The target was Immunity protein 53, or possibly one domain of it. Its binding site spread across several strands, the loops around them and a bit of helix, mixing aromatic and aliphatic side chains with acidic ones. The binder was a 123-residue nanobody.

Target sequence: MTTEFWIEKGWGESVDNATIEDTNVAIEEIIKISKEHGTFWVGHNDKEYVLEIHKDLDLFLIYGENQDKKIQTKFVNWDECRHFLEMYFSKDFLGLKEQIKLKAFSNS

Starting nanobody: EVQLVESGGGLVQPGRSLTLSCAASGFIFRRSAMGWYRQAPGKQRELVAAIAFPSIYYADSVKGRFTISRDNAKNSIYLQMNSLRPEDTALYYCAKGKTLGLYDRGEGDYDYWGQGTQVTVSS

Here is the predicted structure of the unmutated complex.
């Protein structure tokens, strides 16, 4: 099956033609690995947006024509991370950006 | 097939500037970190600068003089080299990272290199 999405992992091999189920695998893996390689990225072949997800529960949305802009927040558990990933795979990038900003403001 | 093609090298006098370019193809460019390595004769290859979101790295010997940049529309990275010194003389390589981030900055984080472009700084 061909998809528009990819996953890059700090600890392992990349995933071409990624699905949301592949992110569940990535989450299961990141929980078990050391902190120093504990980052994965979810991206799109044609869209500028990249979600960067850390083992310590930091989340970044990278965007801009040259991927030179970012916003960040912290999620409370991996189920919340999955909700952000669901928005990403639905290509709801504006909604995703808004949710990240709202959560960051509420946490400050 | 991944290809990295460097250009912009040359012979320059100390204190002058050069801009190196690296055109990339064969992979999704925004999916990978990118870097510049250099190797002087008889020396080991060293990382000079890398762009790996959200971080940019520079070797201490080039901080304040060199600037790395990225243009996703052109699938290219650049190295602006100002205030060049004789010790900057080296073969400069473009390198593609395995992931978007760089964890140890060693050659193990990179999986492809270009052929290199020579920079010679001499009176």
């Amino acid at each position: 099956m061909t998809t528009e999405f990819w996953i890059e992992k700090g600890w392992g091999e990349s995933v071409d033609n990624a699905t949301i189920e592949d992110t569940n695998v990535a989450i299961e893996e990141i929980i078990k690995i050391s902190k120093e390689h504990g980052t994965f990225w979810v991206g799109h072949n044609d869209k500028e947006y990249v979600l960067e997800i850390h083992k310590d529960l930091d989340l970044f949305l990278i965007y801009g024509e040259n991927q030179d802009k970012k916003i960040q927040t912290k999620f409370v558990n991996w189920d919340e991370c999955r909700h952000f990933l669901e928005m990403y795979f639905s290509k709801d990038f504006l909604g995703l950006k808004e949710q990240i900003k709202l959560k960051a403001f509420s946490n400050s | 097939e991944v290809q990295l093609v460097e250009s912009g090298g040359g012979l320059v006098q100390p204190g002058r500037s050069l801009t190196l370019s690296c055109a990339a193809s064969g992979f999704i460019f925004r999916r990978s970190a990118m870097g510049w390595y250099r190797q002087a004769p008889g020396k080991q290859r060293e990382l000079v600068a890398a762009i790996a979101f959200p971080s940019i790295y520079y070797a201490d010997s080039v901080k304040g003089r060199f600037t790395i940049s990225r243009d996703n529309a052109k699938n290219s990275i650049y190295l602006q080299m100002n205030s060049l010194r004789p010790e900057d003389t080296a073969l400069y390589y473009c390198a593609k990272g395995k992931t978007l981030g760089l964890y140890d900055r060693g050659e193990g984080d990179y999986d492809y290199w270009g052929q290199g472009t020579q920079v010679t700084v001499s009176s």

All structures and shifts in binding described here were predicted by computation, and none was measured. Residues are numbered sequentially along each chain, not by an antibody scheme.

At the start, the nanobody met the target through Ile28, Arg30 and Arg31 in its CDR1 loop, Phe53 and Pro54 in CDR2, Leu100 and Tyr103 in CDR3, and Asn72 in the framework. Each variant was built on the running best and compared with it.

The first variant changed arginine 30 to tryptophan. The arginine had hydrogen-bonded to the backbone of target Asn45 and Asp46 and rested against Asp46 and Gln67. The prediction was reduced binding. No reliable pose emerged, but a rigid indole probably could not replace a flexible hydrogen-bond donor beside this target loop.

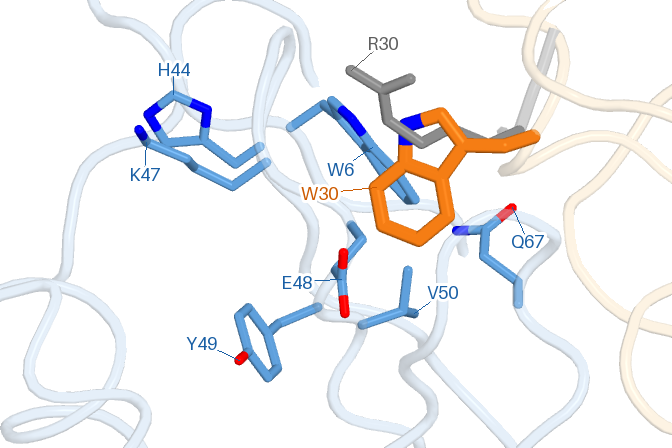
Arginine 30 to tryptophan, with the old side chain gray, the new one orange and target residues, including Trp6, His44 and Gln67, blue. Throughout, dashed lines are the polar contacts of just the one model drawn; the description keeps to bonds found in a majority of the models.

The next variant combined arginine 30 to tyrosine, arginine 31 to lysine and, in CDR3, lysine 98 to histidine. Arg30 had bonded to the target backbone, Arg31 had lain against target Trp6 and Glu8 while forming salt bridges with Glu8 and Asp16, and Lys98 had grazed Glu8. In silico, affinity fell sharply. The complex could not be modelled with confidence. Losing both arginines was a plausible cause, though no single change could be blamed.

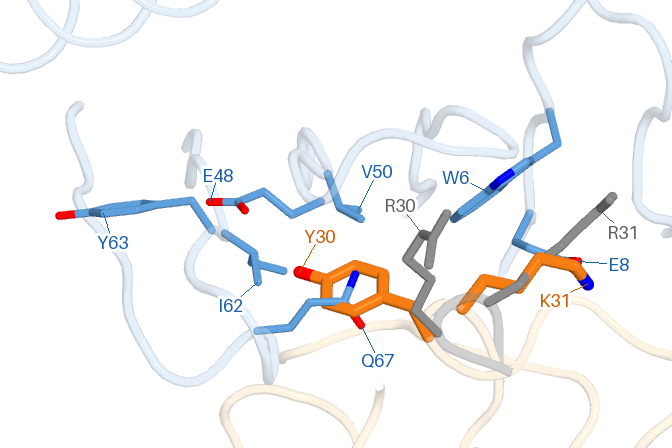
Arginine 30 to tyrosine and arginine 31 to lysine, near target Trp6, Glu8 and Gln67.

Arginine 31 to leucine came with glycine 101 to valine and tyrosine 103 to asparagine. Arg31 had supplied the salt bridges, Gly101 in CDR3 had brushed target Trp41, and Tyr103 had covered target Gly10, Glu36, His37 and Trp41. The predicted result was a large setback. The pose was uncertain, perhaps because charge pairing and aromatic packing had been removed together.

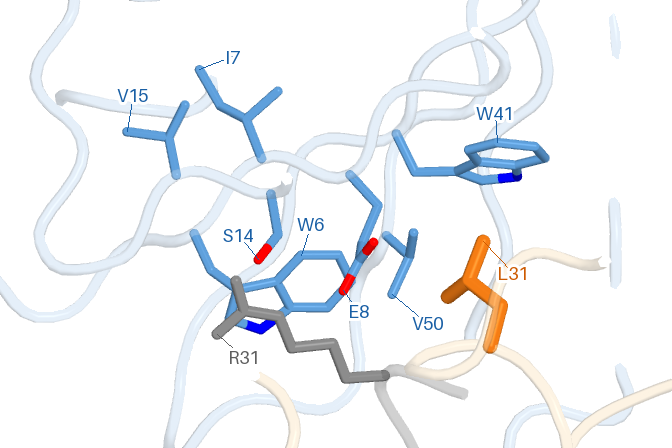
Arginine 31 to leucine, near target Trp6, Glu8 and Trp41.

In CDR2, proline 54 to alanine replaced a residue that leaned on target Lys70. Assessed against the target, the variant showed a large gain in predicted affinity and became the running best. Ala54 touched target Asp68 as well as Lys70, and its backbone hydrogen-bonded to that of Gln67. Proline lacks an amide hydrogen and restricts the backbone, so alanine probably supplied a missing donor or let the loop settle closer. Binder Phe53 also gained contact with target Trp41, while binder Tyr103 left Trp41 and binder Ile28 left target Asn45.

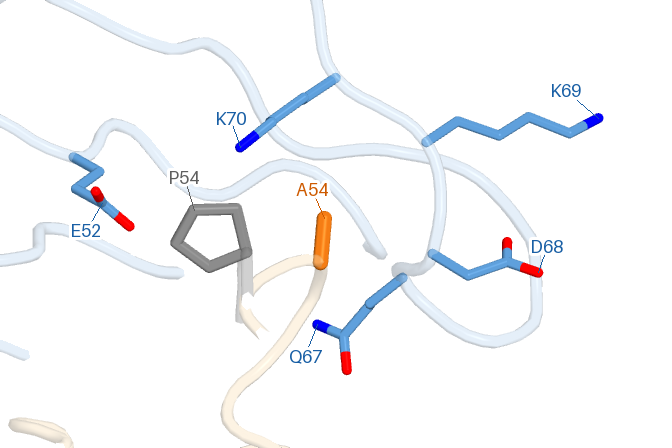
Proline 54 to alanine, near target Gln67, Asp68 and Lys70.

With Ala54 in place, arginine 30 to serine, arginine 31 to threonine and phenylalanine 53 to tyrosine were tried together. Arg30 now bonded to the backbone of target Asp46 and Lys47, Arg31 had added a hydrogen bond to target Ser14, and Phe53 sat against target Trp41, Val50, Ile62 and Gln67. The variant was modelled as a badly compromised binder, with no dependable pose. The short side chains probably could not reach the arginines' partners, and the tyrosine hydroxyl may have been unwelcome in a largely nonpolar patch.

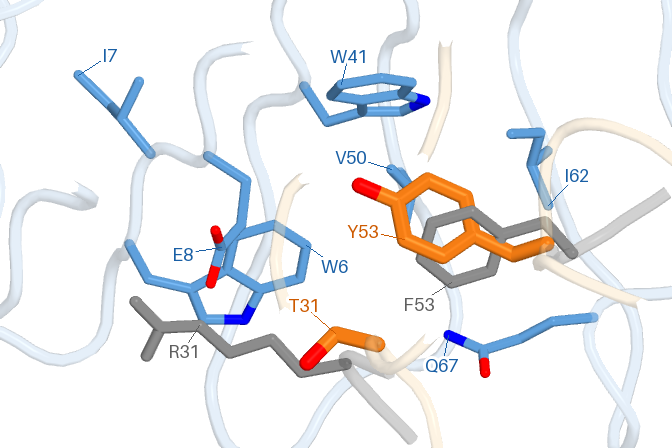
Phenylalanine 53 to tyrosine and arginine 31 to threonine, near target Glu8, Trp41 and Ile62.

Another variant altered the same backbone donor, salt-bridging residue and packing ring, through arginine 30 to aspartate, arginine 31 to tyrosine and phenylalanine 53 to tyrosine. Relative to the running best, computed affinity dropped steeply. The new contacts could not be established, but removing positive charge and adding a carboxylate likely suited this acidic surface poorly.

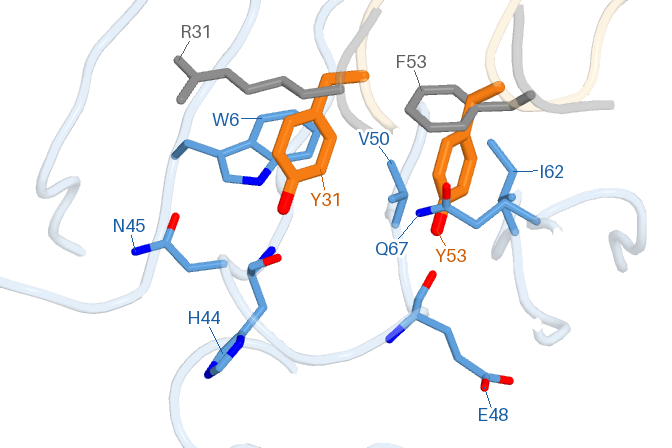
Arginine 31 to tyrosine and phenylalanine 53 to tyrosine, near target Trp6, Val50 and Ile62.

Leucine 100 to tyrosine changed a CDR3 residue nestled against target Glu8 and Trp41. The prediction called for weaker binding. Tyr100 only skimmed target Gly10, suggesting that the larger ring did not fit the leucine's place. Elsewhere, binder Arg30 lost its bond to target Lys47, and framework Arg70 gained one to target Gln67.

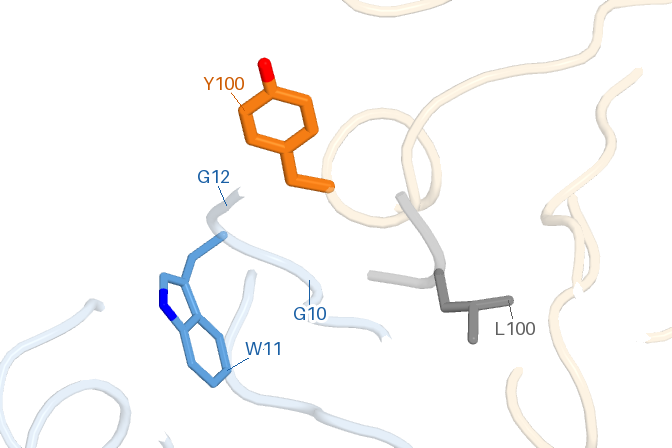
Leucine 100 to tyrosine, near target Gly10, Trp11 and Gly12.

Isoleucine 28 to tyrosine, glycine 97 to alanine and aspartate 104 to tyrosine changed CDR1 and CDR3 residues that had no lasting contact with the target in the running best. In silico, the combination raised affinity, and all three changes were carried forward. The new residues made no steady contact either, so the contacts did not explain the gain.

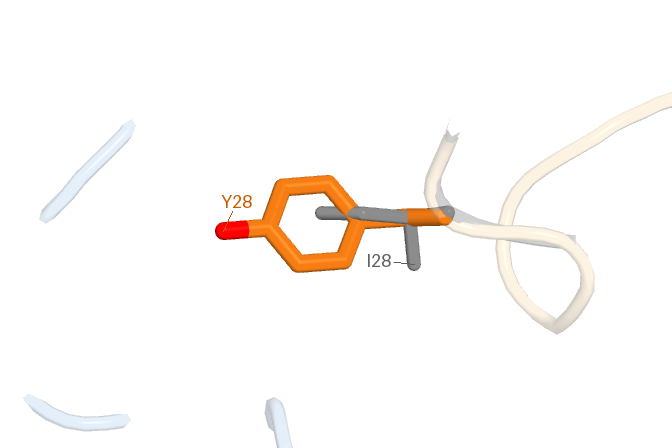
Isoleucine 28 to tyrosine, with no target residue close enough to draw.

Arginine 31 to alanine then trimmed the side chain that lay on target Trp6 and paired with Glu8 and Asp16. This amounted to a major predicted setback, and the nanobody could no longer be placed confidently. Because the change stood alone, it was the clearest evidence that Arg31 anchored the interface, presumably through both charge and packing.

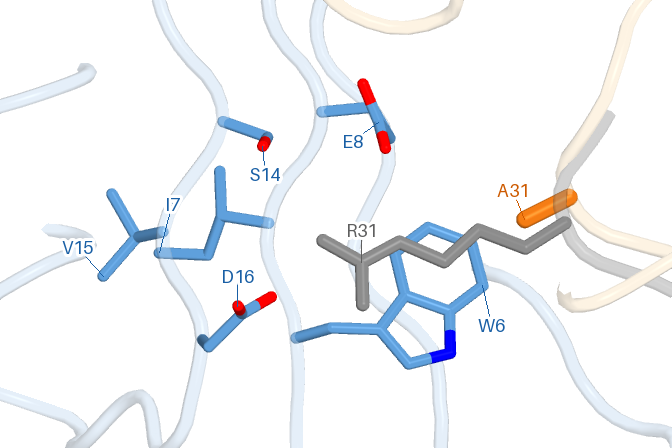
Arginine 31 to alanine, near target Trp6, Glu8 and Asp16.

Glycine 101 to asparagine added a side chain where there had been only a glancing contact with target Trp41. Against the target, the variant registered a gain in computed affinity and became the running best. Asn101 hydrogen-bonded to the backbone of target Glu36, while binder Tyr103 gained packing against Glu36 and binder Tyr104 a bond to target His37. The asparagine may have secured this stretch of CDR3 against the helix.

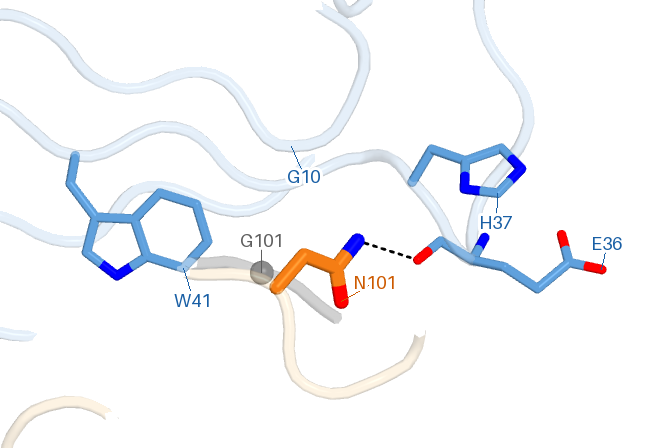
Glycine 101 to asparagine, near target Glu36, His37 and Trp41.

Next came arginine 30 to lysine. By this stage the arginine bonded to the backbone of target Asn45 and, through its own backbone, to target Gln67. The variant behaved in the model as an equal of the running best and was not kept. Lys30 bonded to the backbone of target Asp46 instead, and retained the Gln67 bond while also resting on that residue. A long, positive donor seemed sufficient where tryptophan had not been.

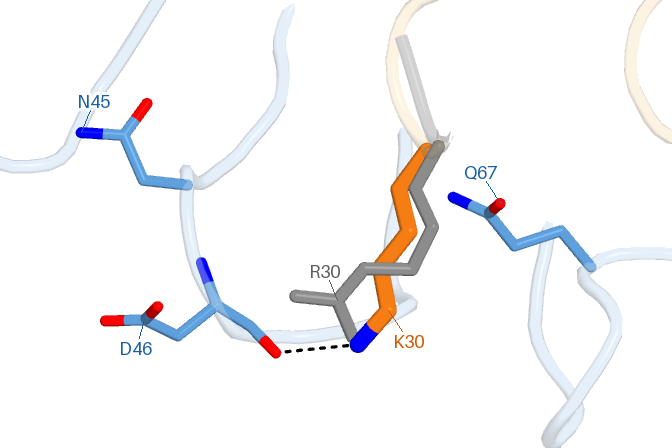
Arginine 30 to lysine, near target Asn45, Asp46 and Gln67.

Tyrosine 104 to aspartate restored the starting residue, removing a ring that touched and hydrogen-bonded to target His37. Predicted affinity stayed level, and the running best kept its tyrosine. Asp104 also bonded to His37, which suggested that the ring's packing added little.

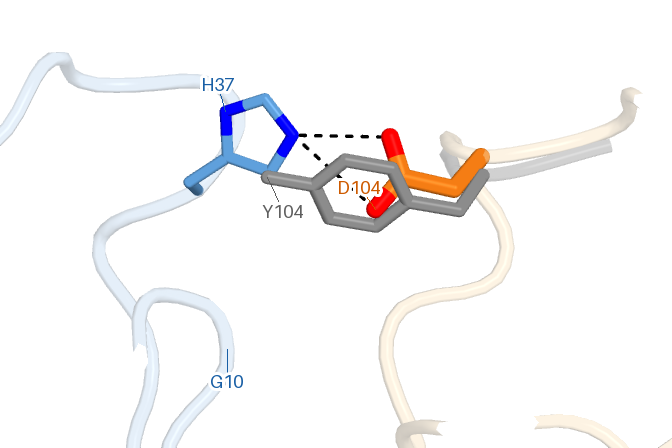
Tyrosine 104 to aspartate, near target Gly10 and His37.

Arginine 31 to tyrosine was then joined by leucine 100 to aspartate and asparagine 101 to proline. The old residues had provided, respectively, the salt bridges, packing against target Glu8 and Trp41, and the bond to target Glu36. The forecast was greatly reduced binding, and no trustworthy pose was found. Losing Arg31 could have been enough, although a carboxylate near target Glu8 and a proline unable to donate a hydrogen bond may have contributed.

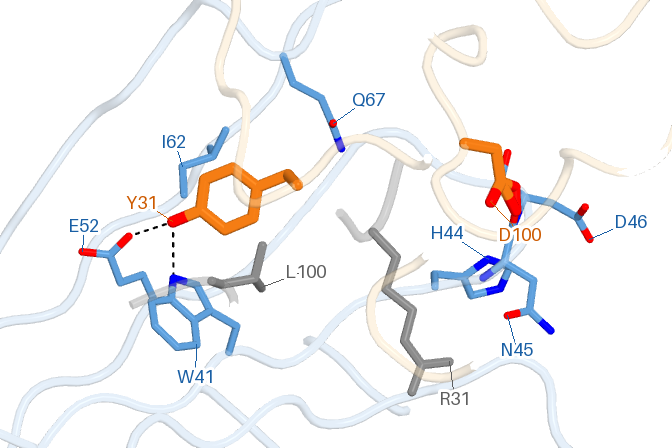
Arginine 31 to tyrosine and leucine 100 to aspartate, with target Trp41, His44 and Asp46.

Tyrosine 103 to phenylalanine took the hydroxyl from a ring lying against target Glu36 and His37. In silico, affinity was essentially unaltered, and the change was not adopted. Phe103 kept the contact with Glu36 but not His37, so the hydroxyl appeared dispensable.

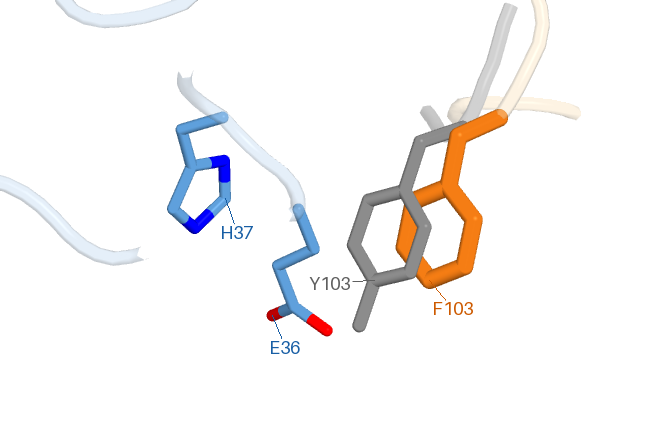
Tyrosine 103 to phenylalanine, near target Glu36 and His37.

Tyrosine 28 to isoleucine and tyrosine 104 to aspartate were combined with glycine 108 to glutamate. Tyr28 by now touched target Asn45 and bonded to its backbone, Tyr104 engaged target His37, and Gly108 in CDR3 had no stable partner. The predicted effect was neutral, leaving the running best in place. Asp104 held the His37 bond, while Ile28 and Glu108 made no persistent contact. Neither tyrosine seemed essential, but Ala97, which had arrived with them, was never tested alone and could not be credited with the earlier gain.

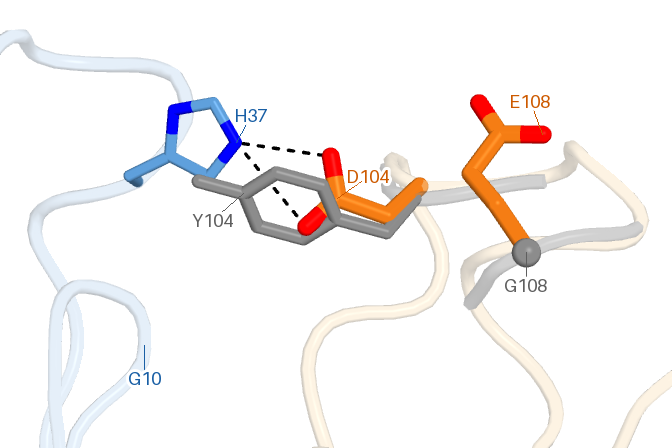
Tyrosine 104 to aspartate and glycine 108 to glutamate, with target Gly10 and His37.

Asparagine 101 to histidine exchanged the residue bonded to the backbone of target Glu36. Modelled against the target, the variant showed no real change in affinity, so asparagine stayed. His101 preserved the bond and pressed against target His37 and Trp41. Binder Arg30 gained contacts with target Asp46 and Gln67, and binder Leu100 with target Trp6, while binder Tyr103 left Glu36. The shared hydrogen bond may have mattered more than the extra packing.

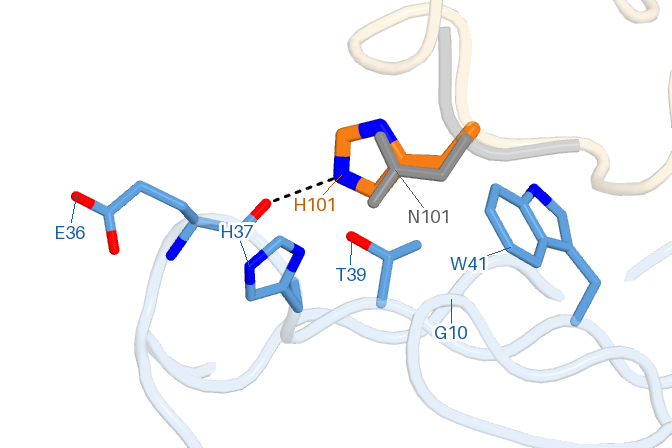
Asparagine 101 to histidine, near target Glu36, His37 and Trp41.

Phenylalanine 53 to leucine replaced the ring seated on target Trp41, Val50, Ile62 and Gln67. The variant was predicted to bind about as well as the running best and was not carried forward. Leu53 reached the same residues, implying that the patch needed nonpolar bulk more than aromaticity. Binder Ala54 also met target Ile62, and binder Arg30 traded its bond with target Gln67 for one to the Asp46 backbone.

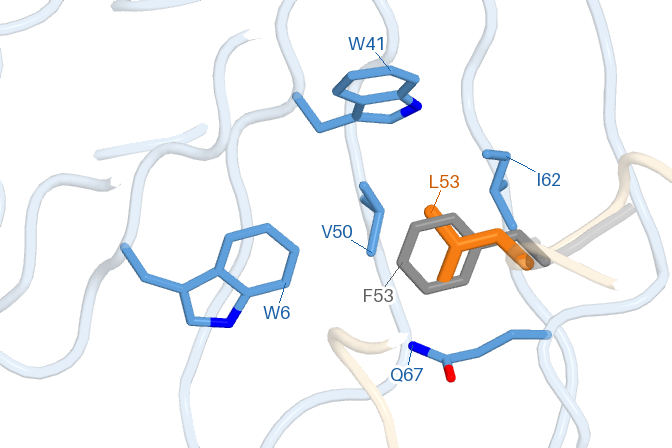
Phenylalanine 53 to leucine, near target Trp41, Val50, Ile62 and Gln67.

Within CDR3, leucine 102 to glycine, tyrosine 103 to phenylalanine and glycine 106 to threonine were made together. Of the old residues, only Tyr103 had consistently touched the target, at Glu36 and His37. Expected affinity fell relative to the running best. None of the new residues held a steady contact. Binder Asn101 lost its bond to target Glu36 and touched Gly10 instead, and binder Tyr104 let go of target His37. Since Phe103 alone had been tolerated, adding one glycine and removing another may have reshaped the loop.

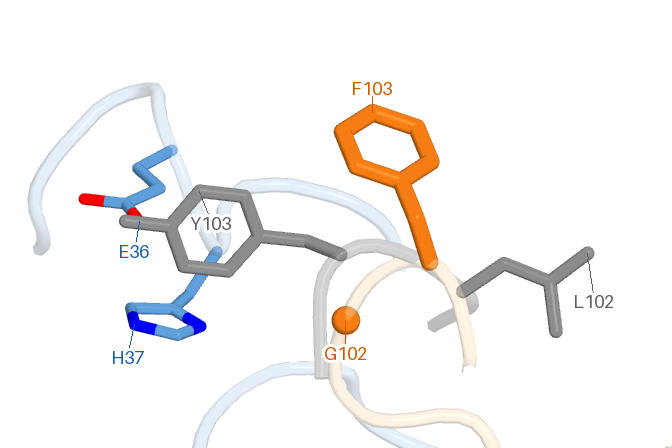
Tyrosine 103 to phenylalanine and leucine 102 to glycine, near target Glu36 and His37.

The best design overall carried isoleucine 28 to tyrosine, proline 54 to alanine, glycine 97 to alanine, glycine 101 to asparagine and aspartate 104 to tyrosine. It was predicted to bind far better than the starting nanobody, with a confidently modelled interface.

Final sequence: EVQLVESGGGLVQPGRSLTLSCAASGFYFRRSAMGWYRQAPGKQRELVAAIAFASIYYADSVKGRFTISRDNAKNSIYLQMNSLRPEDTALYYCAKAKTLNLYYRGEGDYDYWGQGTQVTVSS

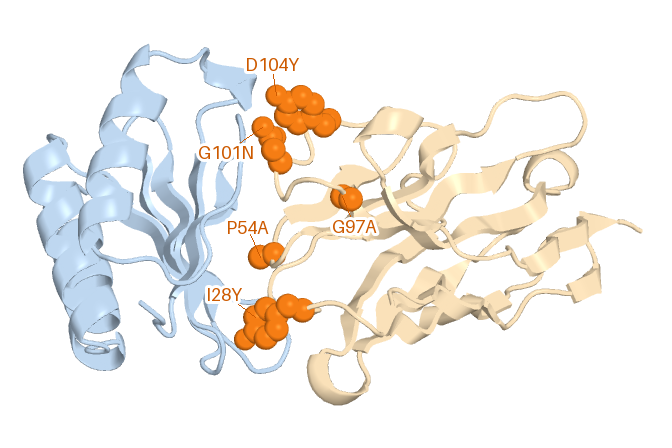
The whole final complex, with the target pale blue, the binder pale orange and the side chains that differ from the start as orange spheres.

For this target, the predictions favored a binder with arginine at 31, lying on target Trp6 and pairing with Glu8 and Asp16, and alanine rather than proline at 54, bonding backbone to backbone with target Gln67. They favored a long, positive donor at binder position 30, either arginine or lysine, and asparagine or histidine at 101 to reach the backbone of target Glu36. The surface around target Trp41 was suited by phenylalanine or leucine at binder position 53 and leucine at 100. Binder positions 28, 103 and 104 were more forgiving of the alternatives tried. The predictions argued against replacing Arg31, putting tryptophan at 30 or tyrosine at 100, and combining CDR3 changes that loosened the loop's hold on target Glu36 and His37.